Side-chain changes in a minibinder against an N-acetyltransferase domain-containing protein

The target was an N-acetyltransferase domain-containing protein from Gelatoporiaceae.

Target sequence: MSDEDRFKAYQEFRAERVAGLPDSLKPQKPPHSLALARQTPALPKLERILRAPYSFEPLPPRLHYGYPITVDRLQELALGLGYTPEVPMRSDLKAVAKVMNHIMGEVIEHPADLKLVYCEDKLVGIISLCTNWAPSARWKEIGPKLKEYLGEIEDPKWYLDMDHWYWRSDL

Starting binder sequence: LLEKVLASQDKTDEERRTIRRRVGERLRDVIEGARSGELGELFSSPEAAREAMRLATVVSIIKALQEVAREQAAKERRR

Predicted complex (target, then binder):
């Protein structure tokens, strides 16, 4: 097989993978509108084209693997850990920090973070286990642990980052 | 972060002003708690303080967005 044949086969494989993406996640210049980006569905799996940059492509949009969550839910979880609210407004930070520390140290024994993502045309908080820019070798292990702790019915999904929502040509 | 959040949302100018105000109030309250020592362990080092402020910002934004959405829903029910 010639080098030309290998390159052509790669281009055909890549075109197939791009065609399967939601429109908002397809590589394009100029980038898609933010309005379209907000409509990006949660992905049950991460397509290969969205992983680490390829030499022929700009940096893909960043996606977070995890569960959307509200501050109210985080406060509820904190109560289960024995947190007692103190002063209004400040209690949100302490409660969230307590829950996040518990998740990282006891539930999954792995880093996690609270980030902002698009979900159903809204901006929401997410407990992020990893991203396509910084994947985790343990994602198959920690996903089920977090799922059980949160009482979720479905596995974690990939959600579009609030800030890094488009393909970038430079790094 | 907050300005990117506001640019990303289909909110009225009034809603954006409300979100901006509430986030500012919450962050000011966090800073006061840090200065008083009430939040001590969260602000125990420069690194911890930076992370605590980052987390406080995210928490304040999530909360403000939720409050404004709830208030908008309540207004629509009265119609």
């Amino acid at each position: 097989m010639s080098d030309e044949d290998r390159f052509k086969a790669y281009q055909e494989f890549r075109a197939e993978r791009v065609a399967g993406l939601p429109d908002s996640l397809k590589p394009q210049k100029p980038p898609h509108s933010l309005a379209l980006a907000r409509q990006t569905p949660a992905l049950p799996k991460l397509e290969r084209i969205l992983r680490a940059p390829y030499s022929f492509e700009p940096l893909p949009p960043r996606l977070h693997y995890g569960y959307p969550i509200t501050v109210d839910r985080l406060q509820e979880l904190a109560l289960g850990l024995g947190y007692t609210p103190e002063v209004p407004m400040r209690s949100d930070l302490k409660a969230v920090a307590k829950v996040m520390n518990h998740i990282m140290g006891e539930v999954i024994e792995h880093p996690a973070d609270l980030k902002l993502v698009y979900c159903e045309d809204k901006l929401v908080g997410i407990i992020s286990l990893c991203t396509n820019w910084a994947p985790s070798a343990r994602w198959k292990e920690i996903g089920p642990k977090l799922k059980e702790y949160l009482g979720e019915i479905e596995d974690p999904k990939w959600y579009l980052d609030m800030d890094h929502w488009y393909w970038r040509s430079d790094l | 972060l907050l300005e990117k959040v506001l640019a990303s949302q289909d909110k009225t100018d009034e809603e954006r002003r409300t979100i901006r105000r509430r986030v500012g109030e919450r962050l000011r309250d966090v800073i006061e708690g840090a200065r008083s020592g009430e939040l001590g362990e969260l602000f125990s080092s420069p690194e911890a303080a930076r992370e605590a402020m980052r987390l406080a910002t995210v928490v304040s934004i999530i909360k403000a967005l939720q409050e404004v959405a709830r208030e908008q829903a309540a207004k629509e029910r009265r119609r």

All structures and outcomes here were computed, and none was confirmed by experiment.

The first variant put glycine in place of the binder's Ser8, leucine in place of Glu32, methionine in place of Gly33 and asparagine in place of Gln66, and predicted affinity decreased sharply. Met33 gained packing, but the binder lost Ser8's contact with target Tyr118, Glu32's salt bridge to target Arg90 and Gln66's hydrogen bond to target Asp72. Any of these losses could have contributed, and the starting design remained the running best.

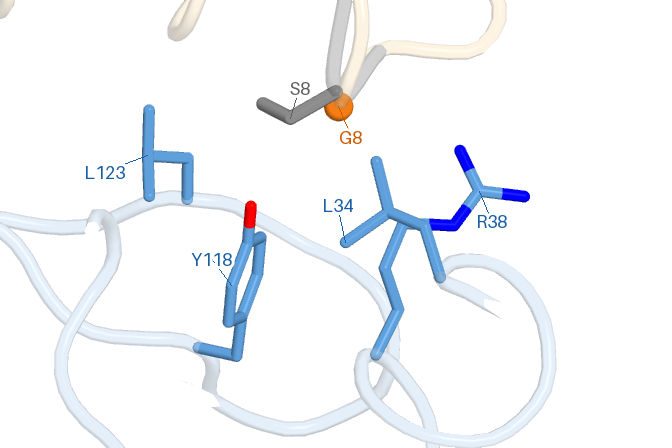
Glycine (orange) in place of Ser8 (gray), with target Arg38 and Tyr118 among the residues in blue. Each close-up shows one of several predicted models, with close polar atoms joined by dashes; some don't hold up in repeat predictions, and the text doesn't count them.

With leucine in place of Gln9, phenylalanine in place of Val59, tryptophan in place of Ile62 and histidine in place of Gln66, predicted affinity again decreased greatly. Val59 and Ile62 had both rested against target Val71, so enlarging them together may have crowded that surface. The binder could not be placed reliably, leaving this explanation untested.

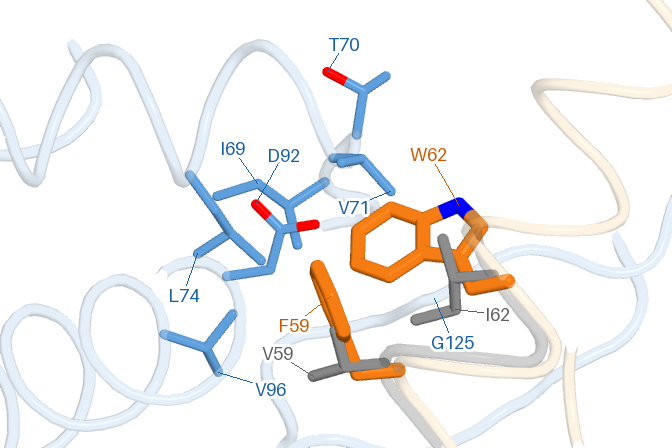
Tryptophan in place of Ile62 and phenylalanine in place of Val59, with target Val71 and Val96.

Glutamine in place of Val5 and isoleucine in place of Leu39 produced a large decrease in predicted affinity. Val5, in the first helix, had lain against target Leu123 and Met162. Glutamine formed a hydrogen bond to target Tyr118 but left the methionine, perhaps a poor trade on a nonpolar patch. Residue 39 also shifted from target Lys94 to Leu93, so neither mutation could be blamed alone.

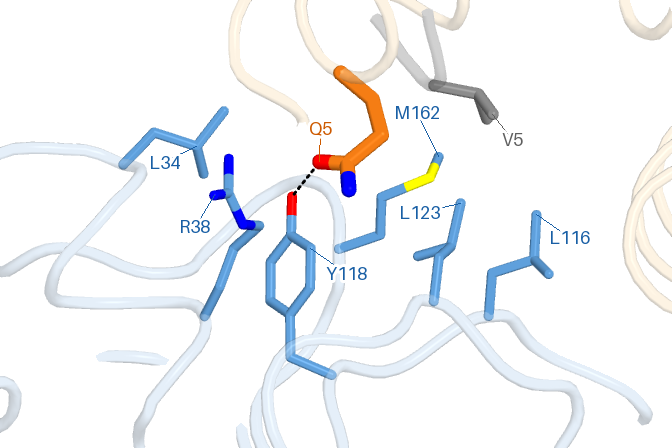
Glutamine in place of Val5, with target Tyr118, Leu123 and Met162.

The next variant had lysine in place of Arg26, aspartate in place of Glu38 and phenylalanine in place of both Glu41 and Arg54. Predicted affinity decreased. Lys26 still met target Met89, and Asp38 paired with target Arg90 and Lys94. Neither phenylalanine found much to rest on, and Arg54's salt bridge to target Asp113 disappeared, so exposed rings and a lost charge pair were possible costs.

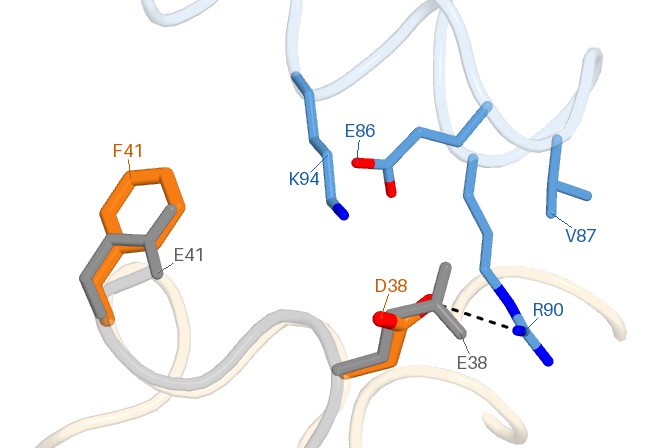
Aspartate in place of Glu38 and phenylalanine in place of Glu41, with target Glu86, Arg90 and Lys94.

Methionine in place of Ile62, in the third helix, increased predicted affinity. Like isoleucine, it touched target Val71, Leu114 and Gly125, but it exchanged target Leu116 for Thr70. A flexible, unbranched chain probably fitted this largely nonpolar surface better. Elsewhere, binder Arg26 gained a salt bridge to target Asp92. This variant became the running best.

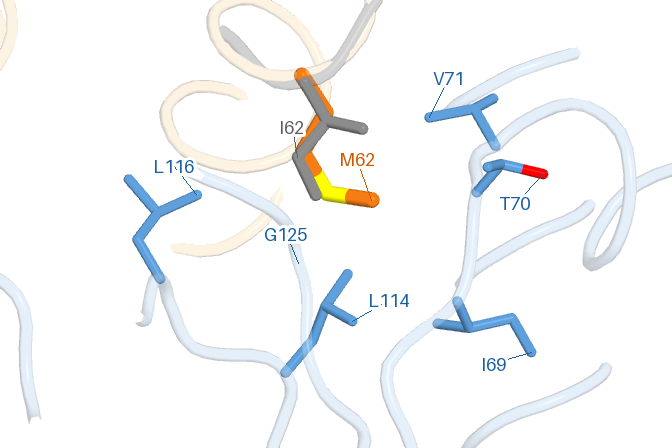
Methionine in place of Ile62, with target Thr70, Val71, Leu114 and Gly125.

Isoleucine in place of Val30, in the second helix, left predicted affinity essentially unchanged. Both side chains leaned on target Leu93, and the extra carbon found no new partner. The mutation was not kept.

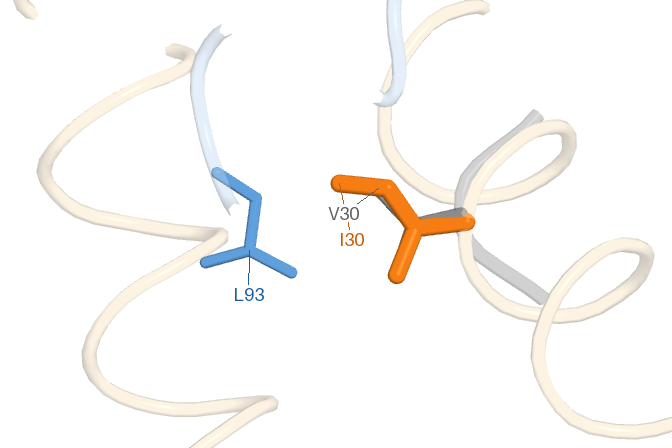
Isoleucine in place of Val30, with target Leu93.

When proline was put in place of Leu42 and alanine in place of Val59, predicted affinity decreased. Loop residue 42 lost its hold on target Leu93, although binder Phe43 moved in, and Ala59 only grazed target Val96, where valine had packed. Both mutations removed nonpolar contact, a likely reason for the decrease.

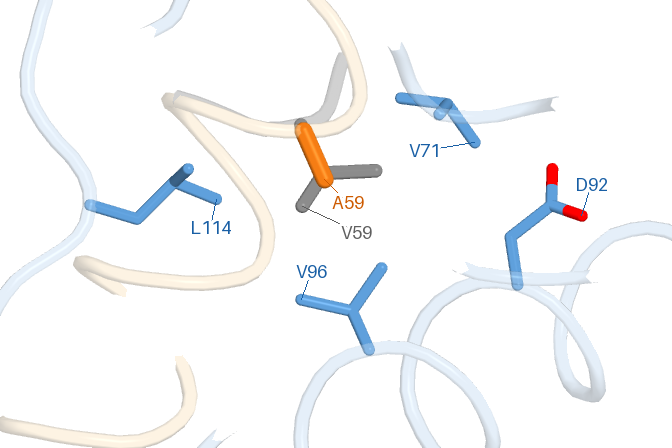
Alanine in place of Val59, with target Val71 and Val96.

Alanine in place of Arg26 together with glutamate in place of Met62 decreased predicted affinity steeply. The salt bridge to target Asp92 vanished, and Glu62 gave up all of methionine's packing, merely brushing target Leu123. Nearby binder residues Ile61 and Leu65 lost their contacts too. The nonpolar patch plausibly could not accommodate a charge, though that mutation was not tested alone.

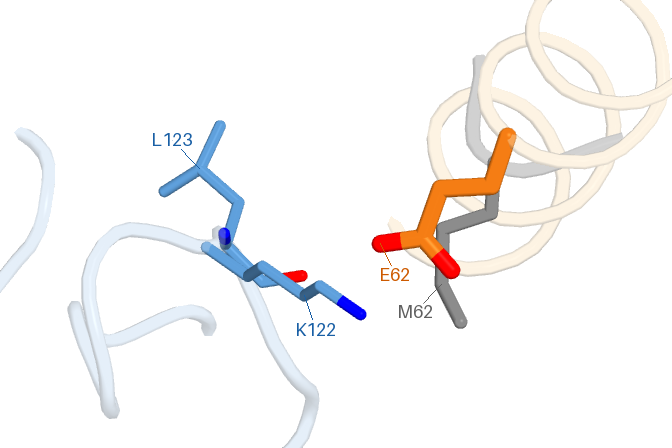
Glutamate in place of Met62, with the old binder overlaid on the new pose beside target Lys122 and Leu123.

Valine in place of Ala56, in the third helix, brought a large decrease in predicted affinity. Either residue touched target Leu93, but with valine, binder Glu32 lost its salt bridge to target Arg90 and binder Lys63 came off target Val71. The site seemed too tight for a branched side chain, which may have nudged the binder out of position.

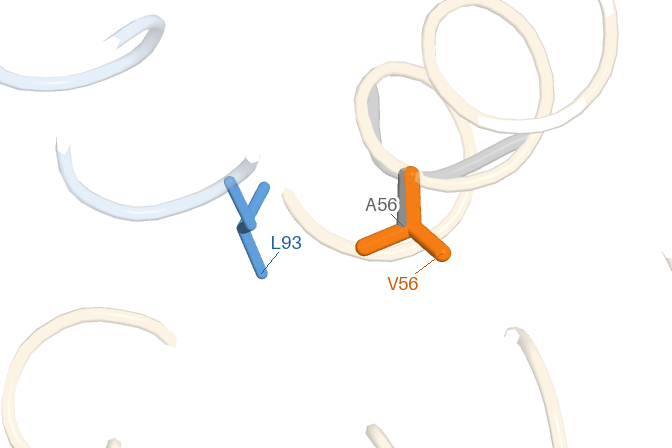
Valine in place of Ala56, with target Leu93.

With leucine in place of Arg26 and glutamate in place of Val58, predicted affinity decreased. Residue 26 traded its salt bridge with target Asp92 for contact with target Met89. Val58 had nestled against target Leu114 and Leu116, which glutamate hardly touched, presumably because a carboxylate prefers water to leucine. The running best still carried only the Met62 mutation.

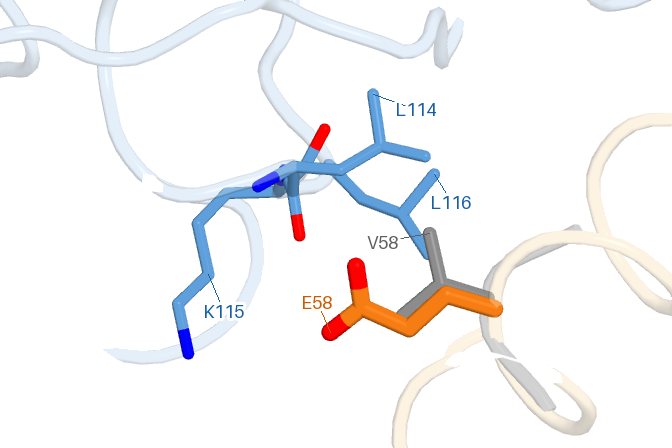
Glutamate in place of Val58, with target Leu114, Lys115 and Leu116.

Tyrosine in place of Val59 and glutamate in place of Gln66 increased predicted affinity. Where valine had met only target Val96, tyrosine also reached target Val71, Leu74 and Asp92 and hydrogen-bonded to target Gln75, suggesting room for a ring with a polar tip. Residue 66 exchanged its hydrogen bond to target Asp72 for one to the backbone of target Val71, and lay against that residue and its neighbor Thr70. Both mutations entered the running best.

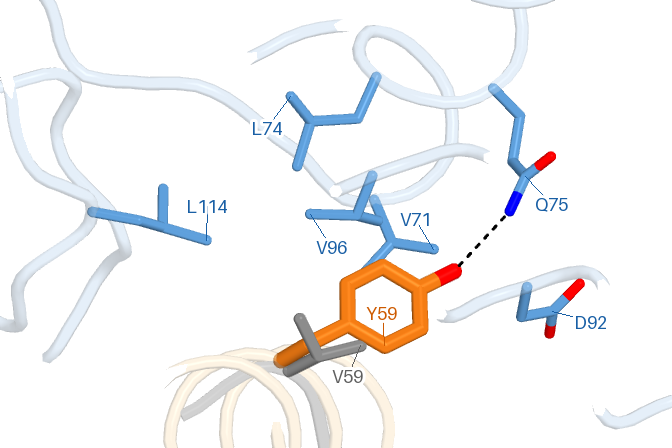
Tyrosine in place of Val59, with target Val71, Leu74, Gln75, Asp92 and Val96.

A variant with methionine in place of Phe43 and alanine in place of Glu66 showed little change in predicted affinity and was set aside. Phe43 had only skimmed target Leu93, and neither new residue made a lasting contact. Because Glu66's interactions appeared dispensable, Tyr59 probably supplied most of the preceding gain.

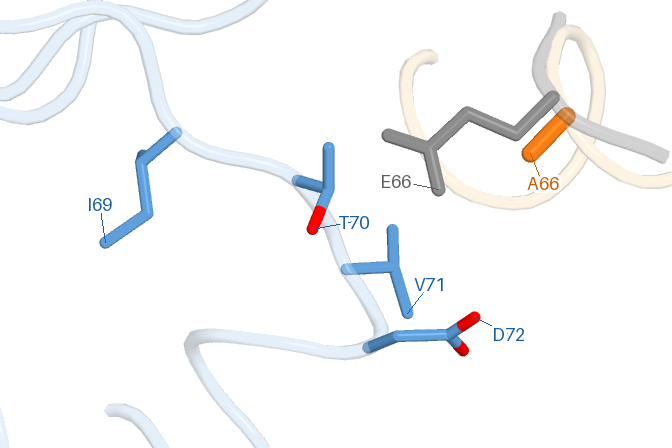
Alanine in place of Glu66, with target Thr70, Val71 and Asp72.

For alanine in place of Gly33, in the second helix, predicted affinity held about level. The added methyl group settled against target Arg90, but binder Asp29 lost a backbone hydrogen bond to the same arginine. Gain and loss may have cancelled, and glycine was retained.

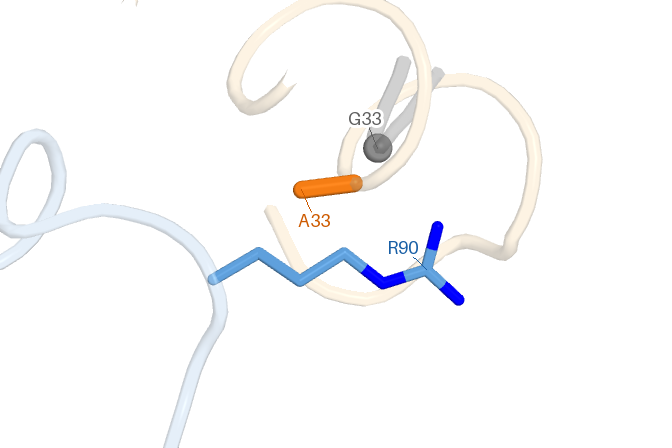
Alanine in place of Gly33, with target Arg90.

Phenylalanine in place of Leu1 and methionine in place of Leu39 made no appreciable difference to predicted affinity. Each kept its old contact, while Phe1 added target Leu116 and Met39 added target Arg90. The contacts did not explain why this extra packing brought no benefit, and neither mutation was carried forward.

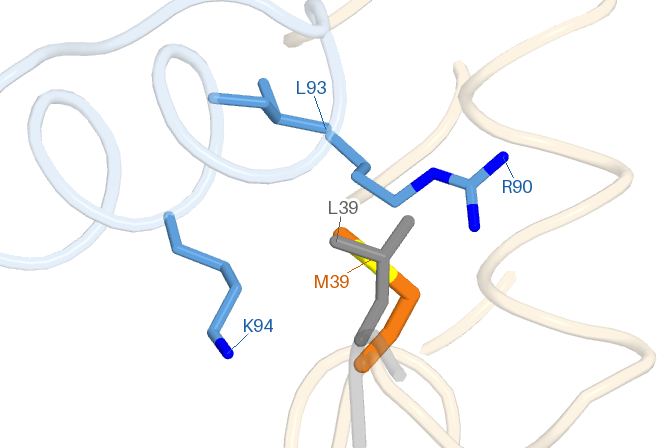
Methionine in place of Leu39, with target Arg90, Leu93 and Lys94.

With glutamine in place of Leu1, methionine in place of Gln9, tryptophan in place of Lys11 and arginine in place of Glu51, predicted affinity increased. In the loop after the first helix, Gln9 had scarcely reached the target, whereas Met9 packed against target Arg38, Tyr118, Lys122 and Leu123. Replacing Glu51 removed a negative charge near target Asp113, although binder Arg54 lost its salt bridge to that aspartate. Gln1 stayed on target Met162, and neither Trp11 nor Arg51 made a persistent contact. New packing and reduced repulsion were both plausible causes, and all four mutations were kept.

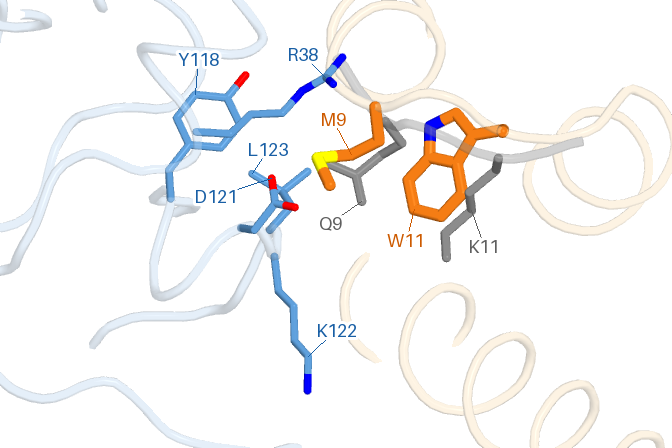
Methionine in place of Gln9 and tryptophan in place of Lys11, with target Arg38, Tyr118, Lys122 and Leu123.

That variant was the best overall, combining Gln1, Met9, Trp11, Arg51, Tyr59, Met62 and Glu66. Its interface was modelled with confidence, and its predicted affinity was far above that of the starting design.

Final binder sequence: QLEKVLASMDWTDEERRTIRRRVGERLRDVIEGARSGELGELFSSPEAARRAMRLATVYSIMKALEEVAREQAAKERRR

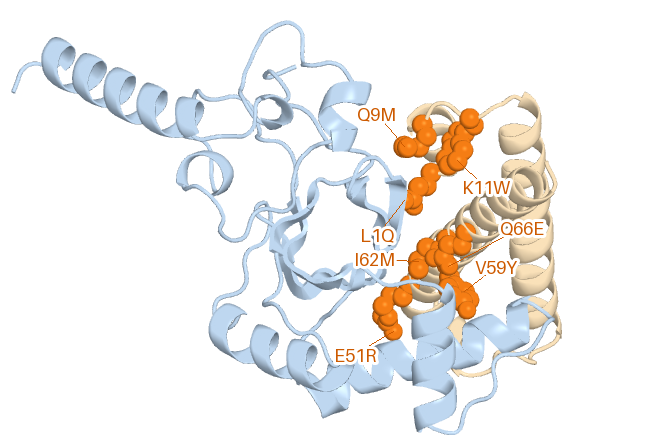
The final complex, with the target in pale blue, the binder in pale orange and the side chains that differ from the start as orange spheres.

Overall, the predictions favored a binder whose third helix presented a closely fitted, mostly nonpolar face. That meant flexible methionine at position 62 against target Val71 and Leu114, tyrosine at 59 reaching target Gln75 and Asp92, small alanine at 56 against target Leu93, and hydrophobic residues at 55 and 58. Binder Val5 and Met9 covered a neighboring patch around target Leu123, while the binder's acidic Asp29, Glu32 and Glu38 paired with target Arg90.

The predictions disfavored added bulk at binder position 56. Judging from combined mutations only, they also disfavored glutamate at 58 or 62, a polar residue at 5, reduced nonpolar contact at 42 and 59, and large rings at 59 and 62 together. The somewhat larger side chains tried at positions 1, 30, 33 and 39 offered no predicted gain.